An arginine on one helix of the target, Ribonuclease VapC from Actinomycetes, stands out beside a patch of leucines in a site that also includes acidic residues and a short loop. The binder is a 112-residue nanobody. All structures and binding outcomes here are computed, and none comes from an experiment.

Target sequence: MIALDASVLIAVLRSADPHHDAALGVFERDDEFVAHTLTLAEVLTGAVRTGQDQELVDLFTRLGIQELGRLENEALRLARLRAETPLKLPDCCVLLAAESQLAALATFDARLAATAAGRGVSVIGG

Starting nanobody: EVQLVESGGGLVQAGGSLRLSCVASGINVKSNVMAWYRQPPGNERDWVATIIADNIAYADSVKGRFTVSRDNAKNTLYLQMNSLEPEDTATYYCWDYDNNIWGQGTLVTVSS

Predicted starting complex, target first:
Amino acid sequence: MIALDASVLIAVLRSADPHHDAALGVFERDDEFVAHTLTLAEVLTGAVRTGQDQELVDLFTRLGIQELGRLENEALRLARLRAETPLKLPDCCVLLAAESQLAALATFDARLAATAAGRGVSVIGG
Amino acid sequence: EVQLVESGGGLVQAGGSLRLSCVASGINVKSNVMAWYRQPPGNERDWVATIIADNIAYADSVKGRFTVSRDNAKNTLYLQMNSLEPEDTATYYCWDYDNNIWGQGTLVTVSS
Repeated sequence: MIALDASVLIAVLRSADPHHDAALGVFERDDEFVAHTLTLAEVLTGAVRTGQDQELVDLFTRLGIQELGRLENEALRLARLRAETPLKLPDCCVLLAAESQLAALATFDARLAATAAGRGVSVIGG
Repeated sequence: EVQLVESGGGLVQAGGSLRLSCVASGINVKSNVMAWYRQPPGNERDWVATIIADNIAYADSVKGRFTVSRDNAKNTLYLQMNSLEPEDTATYYCWDYDNNIWGQGTLVTVSS
């Protein structure tokens, strides 16, 4: 199982993104994908502005990207991640998705990658 | 300019096969998120399949009968349709997510 950061989702959807080929590599893996609700909302914001929001929701479903909804004690768990790491709350959501699901974490953000690795999470993209 | 041109449609008897082609220009079929859709006469456009890298998802109605593939050298996306049924009669479209571009479609008619 792979927990997806917004950077990976954005990169795979845009052929001109400098990380596009690396993002394709994440989706070539024979694995399951999960993303936190707020991570999906971040990616969908751009699609709303361009009028492709429904198409992108459909793509997430068809790609088997599982939306990770509210977790037990989520507010406290996010607060602990925010307090214990240098991450902002959006990145804490990605890390929480990875830790709660015992998943690898896919990201192109160096701070998130380093933080996740330091906590024993396998990182893809780095 | 991005363009998608479908071809390979025609009349075929039930149980038969067709291969549709979508020739692209201005994008790279190797890497873009692309899909096949179909519009039956007088009905809404239905999703058929989506491809992202080597990950392909199919609608339940076509699983096991239809196969998406591509030829990167020809910049072409294919839809191989086997065991065709009259219900597969539709105009078939390819679509590119990044540019939100549709082809003009190719008509497939399946007779009983």

Numbering runs sequentially along each chain rather than by an antibody scheme, and every replacement is in the binder. At the start, framework Y37 and W47 meet target R62, CDR2 I52 touches target V12 and L63, and CDR3 Y97 lies against target L13, Q52, L56 and L59.

The first candidate combines Y97V, D98M and N100D in CDR3, and predicted affinity decreases sharply. No reliable pose emerges. The replacements remove the ring that covers the target's leucines, the carboxylate that hydrogen-bonds to target S15 and the amide beside target Q52, so their effects cannot be separated.

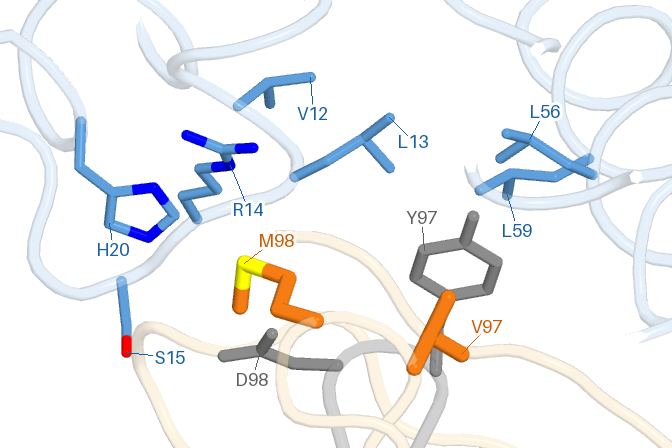
Y97V and D98M near target L13, S15, L56 and L59, with old side chains gray, new ones orange and target residues blue. The close-ups each come from a single predicted structure, whose polar contacts are dashed; some don't hold up in repeat predictions, and the text doesn't count them.

D98E alone gives a better predicted binder. Glutamate keeps the aspartate's hydrogen bonds to target S15, including its backbone, and also rests against target R14 and S15. The extra methylene probably lets it lie along this loop while holding those bonds. D98E is carried forward.

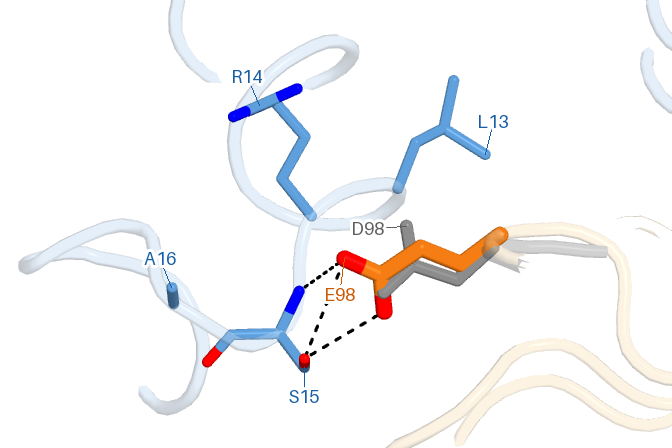
D98E beside target R14 and S15.

With K30Y in CDR1, predicted affinity is essentially unchanged. The lysine has no lasting contact, whereas tyrosine touches target L24 and hydrogen-bonds to target E28. These additions bring no evident benefit, and K30 stays.

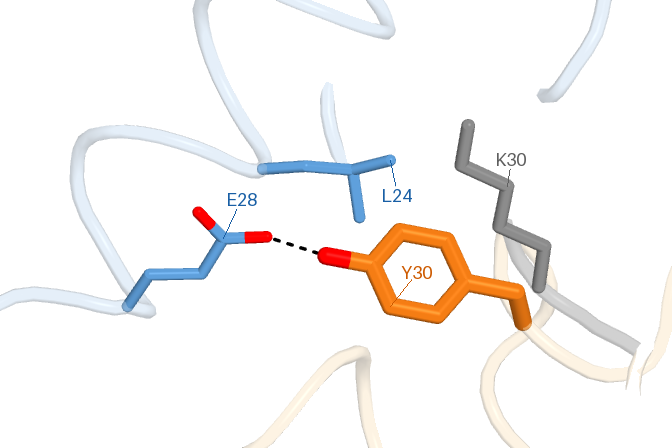
K30Y with target L24 and E28.

Together, S31L, I52G and Y97L make a far poorer predicted binder than the best design so far. The complex cannot be placed with confidence. Glycine removes the CDR2 side chain that meets target V12, F27 and L63, while leucines replace the serine beside target H20 and the broad ring at 97. Lost hydrophobic coverage is a plausible cause, though no replacement is isolated.

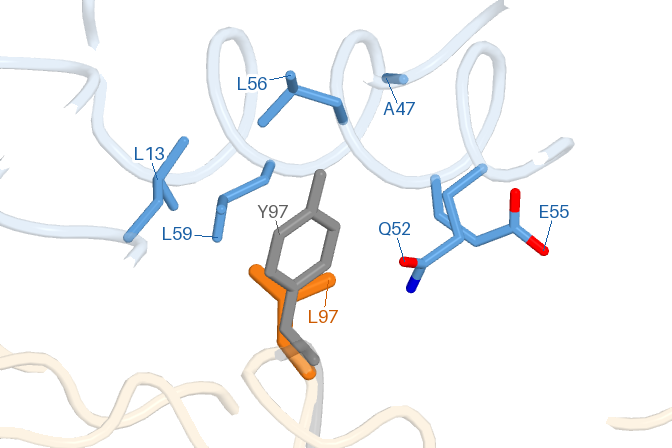
Y97L, laid onto the earlier design's pose, among target L13, Q52, L56 and L59.

The next candidate carries N32S, T50L and E98I, and predicted affinity falls steeply. S32 in CDR1 loses a faint contact with target S15, while L50 in CDR2 settles against target R62 and L63. I98 touches target L13 but cannot hydrogen-bond to S15 through its side chain. That loss may outweigh the added hydrophobic contact, although the other replacements could contribute.

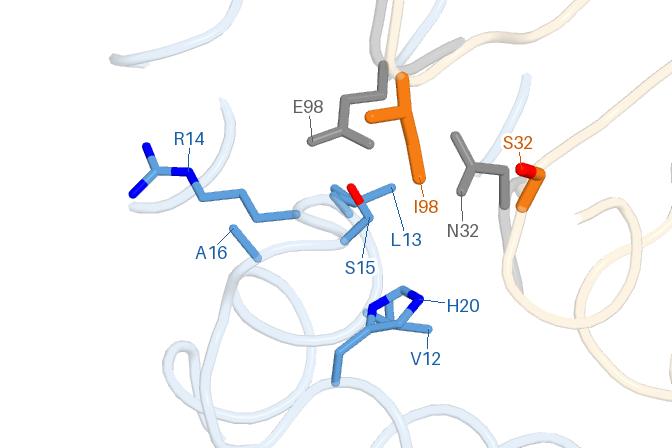
E98I and N32S near target L13, R14 and S15.

Predicted affinity increases with S31R, I52L and A53V. R31 keeps the serine's backbone hydrogen bond to target H20 and adds a salt bridge with target D21, a hydrogen bond to the target S15 backbone and contact with target L24. L52 meets the same residues as isoleucine, and V53 adds target F27 to its neighbors L24 and E28. The long, positive arginine suits this partly acidic surface, but the gain belongs to the set, and all three are kept.

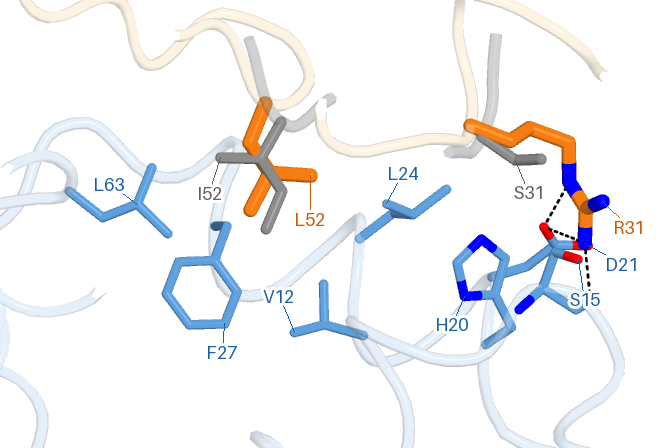
I52L and S31R with target V12, S15, H20, D21, F27 and L63.

E98T yields a poorer predicted binder. Threonine only grazes target L13 and S15, giving up the glutamate's hydrogen bonds, and neighboring Y97 loses its hold on target Q52. A short hydroxyl side chain apparently cannot substitute for a carboxylate at this loop.

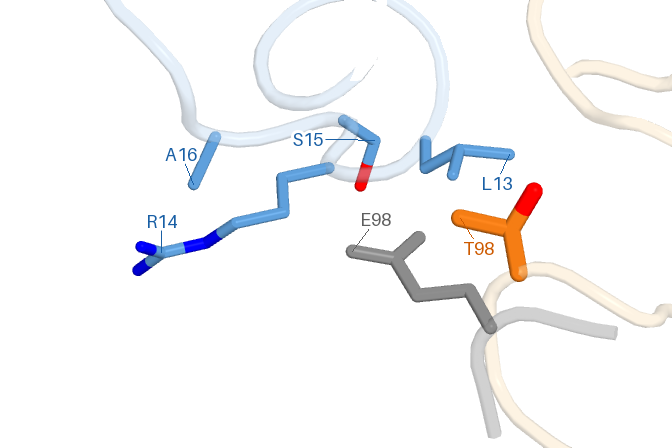
E98T beside target L13, R14 and S15.

The reversion V53A leaves predicted affinity about level. Alanine keeps contact with target E28 but loses target L24 and F27. This suggests that the earlier gain owes more to R31, L52 or both than to valine. The best design so far retains V53.

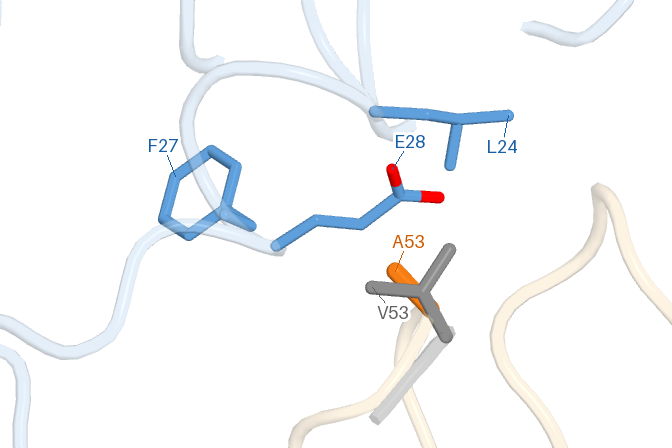
V53A facing target L24, F27 and E28.

A57G in CDR2 also makes little difference to predicted binding. Without the methyl group, contact with target R62 becomes marginal, so that small nonpolar contact seems dispensable. Glycine is not adopted.

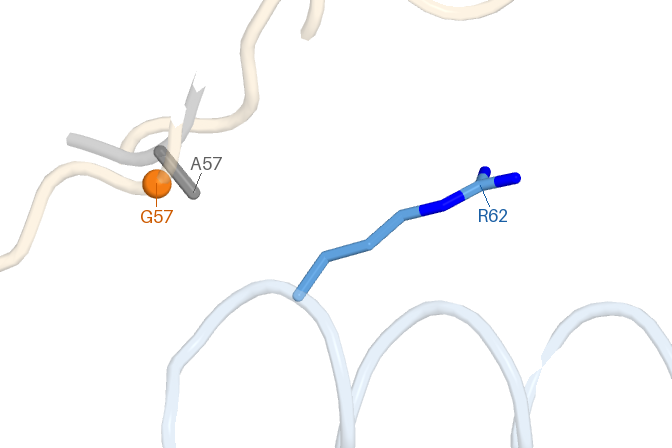
A57G next to target R62.

Pairing N32H with A57S increases predicted affinity. H32 rests against target S15, which asparagine only brushes. S57 preserves the alanine's contact with target R62 and adds a hydrogen bond to its backbone. Either the larger ring or the new hydroxyl could explain the gain, and both are carried forward.

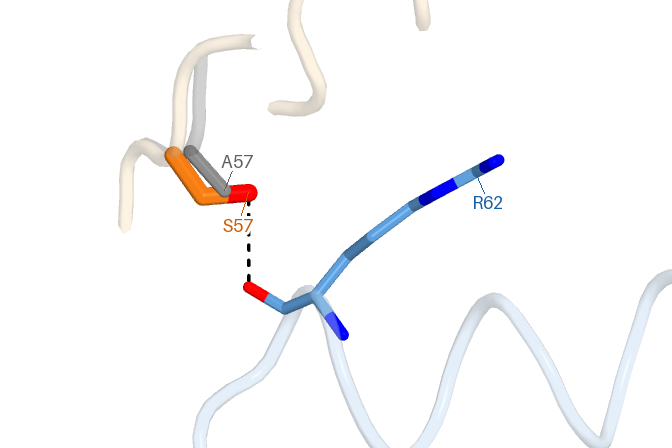
A57S next to target R62.

Predicted affinity decreases with W95Y in CDR3. Like tryptophan, tyrosine lies against target E55, and it adds a hydrogen bond to target Q52. Elsewhere, however, R31 loses target L24, V53 loses target F27, and N55 loses its hydrogen bond to the target L63 backbone. The smaller ring may shift how the whole nanobody sits.

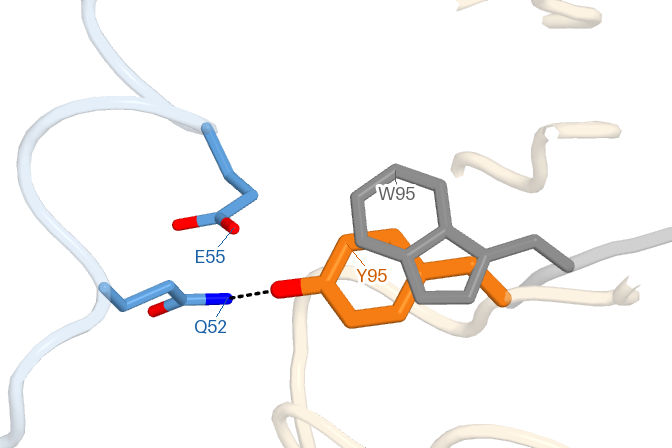
W95Y with target Q52 and E55.

The candidate with R31N and W95R is a poorer predicted binder. N31 keeps the backbone bond to target H20 but loses the links to target D21 and S15. R95 forms a salt bridge with target E55, while Y97 gains a hydrogen bond to target R62 and loses target L13, L56 and its backbone bond to Q52. The new charge pair does not appear to compensate, and either replacement may be responsible.

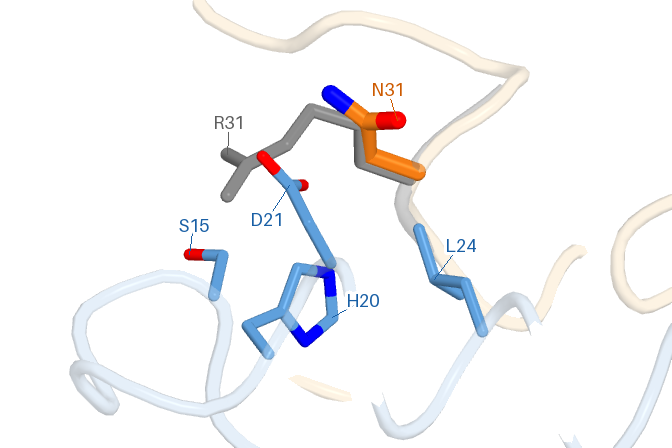
R31N near target S15, H20, D21 and L24.

Tried on the current best design, K30Y leaves predicted affinity much the same. Tyrosine trades the lysine's glancing contact with target L24 for a hydrogen bond to target E28, while N100 loses target Q52. The bond to E28 again seems to add little, and K30 remains.

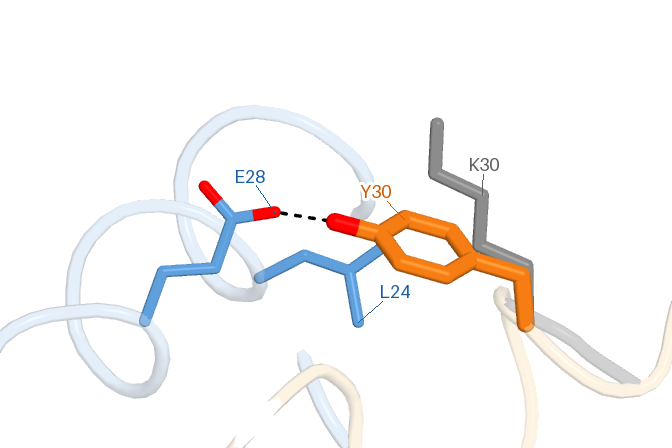
K30Y near target L24 and E28.

D54K in CDR2 has no clear effect on predicted affinity. Although D54 lies near the like-charged target E28 in the starting design, neither it nor lysine makes a persistent contact here. The charge reversal probably has no partner to act on, and it is not kept.

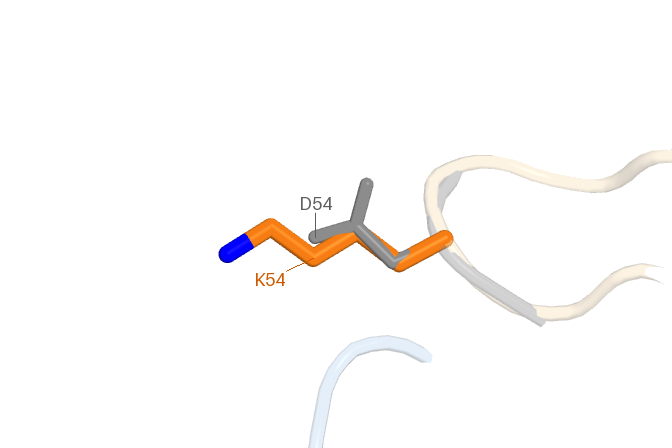
D54K, with no target residue close enough to be drawn.

R31T, S57E and W95Y together produce a much poorer predicted binder. T31 retains only the backbone bond to target H20, and E57 scarcely reaches target R62 despite their opposite charges. Y95 again bonds to target Q52, while Y37 loses its hydrogen bond to R62 and L52 loses target V12. Since W95Y alone causes a smaller predicted decrease, the replacements at 31, 57 or both probably add to the loss.

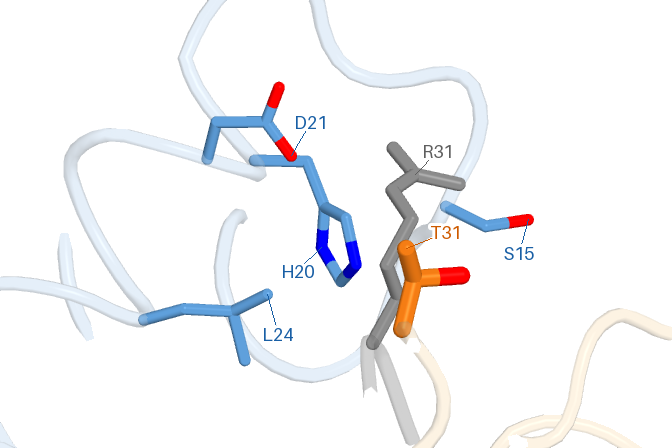
R31T near target S15, H20, D21 and L24.

With N55Q in CDR2, predicted affinity holds roughly steady. Asparagine touches target L63 and hydrogen-bonds to its backbone. The longer glutamine instead bonds to the backbone of target F27 and R29 and lies against target F27 and F33. The exchange appears even, and N55 stays.

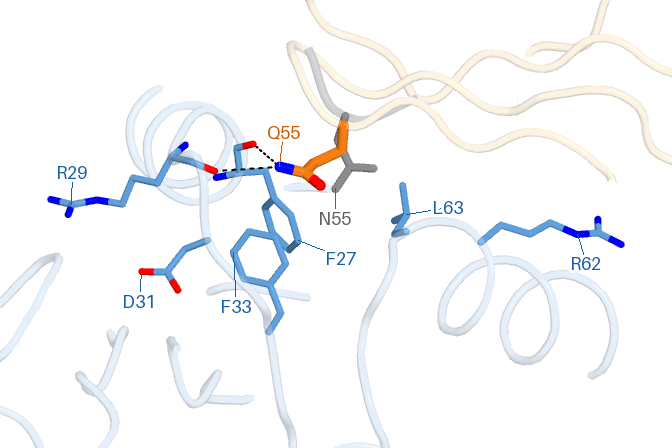
N55Q among target F27, R29, F33 and L63.

The best design overall carries S31R, N32H, I52L, A53V, A57S and D98E. It is a far better predicted binder than the start, and its interface is modelled with confidence.

Final nanobody: EVQLVESGGGLVQAGGSLRLSCVASGINVKRHVMAWYRQPPGNERDWVATILVDNISYADSVKGRFTVSRDNAKNTLYLQMNSLEPEDTATYYCWDYENNIWGQGTLVTVSS

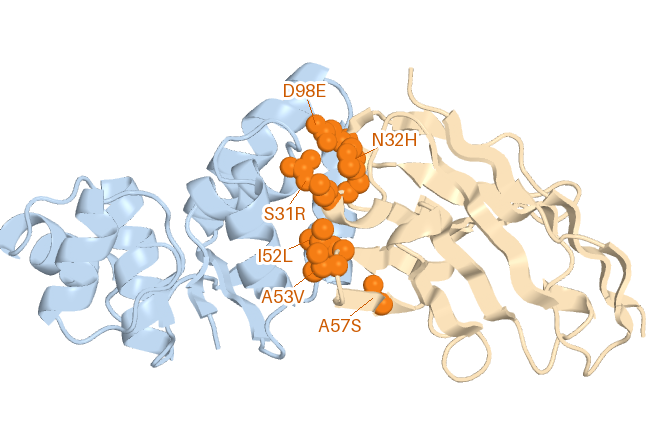
The final complex, with the target pale blue, the binder pale orange and side chains that differ from the start as orange spheres.

The predictions favor a binder that covers this target's hydrophobic patch and anchors to the polar groups around it. Position 98 is best served by a carboxylate, preferably glutamate, that hydrogen-bonds to target S15, and position 95 by tryptophan against target E55. Evidence from combined replacements supports tyrosine at 97 over the target's leucines, a bulky aliphatic residue at 52 against target V12, F27 and L63, and arginine at 31 reaching target D21. Serine at 57 joins framework Y37 and W47 around target R62 and is favored together with histidine at 32.

The replacements tried at 30, 53, 54 and 55 are tolerated with little predicted change. The predictions argue against threonine at 98, tyrosine at 95, and combinations that shrink the side chains at 31, 52 or 97. A new hydrogen bond or salt bridge is not enough to raise predicted affinity, particularly when established contacts are lost with it.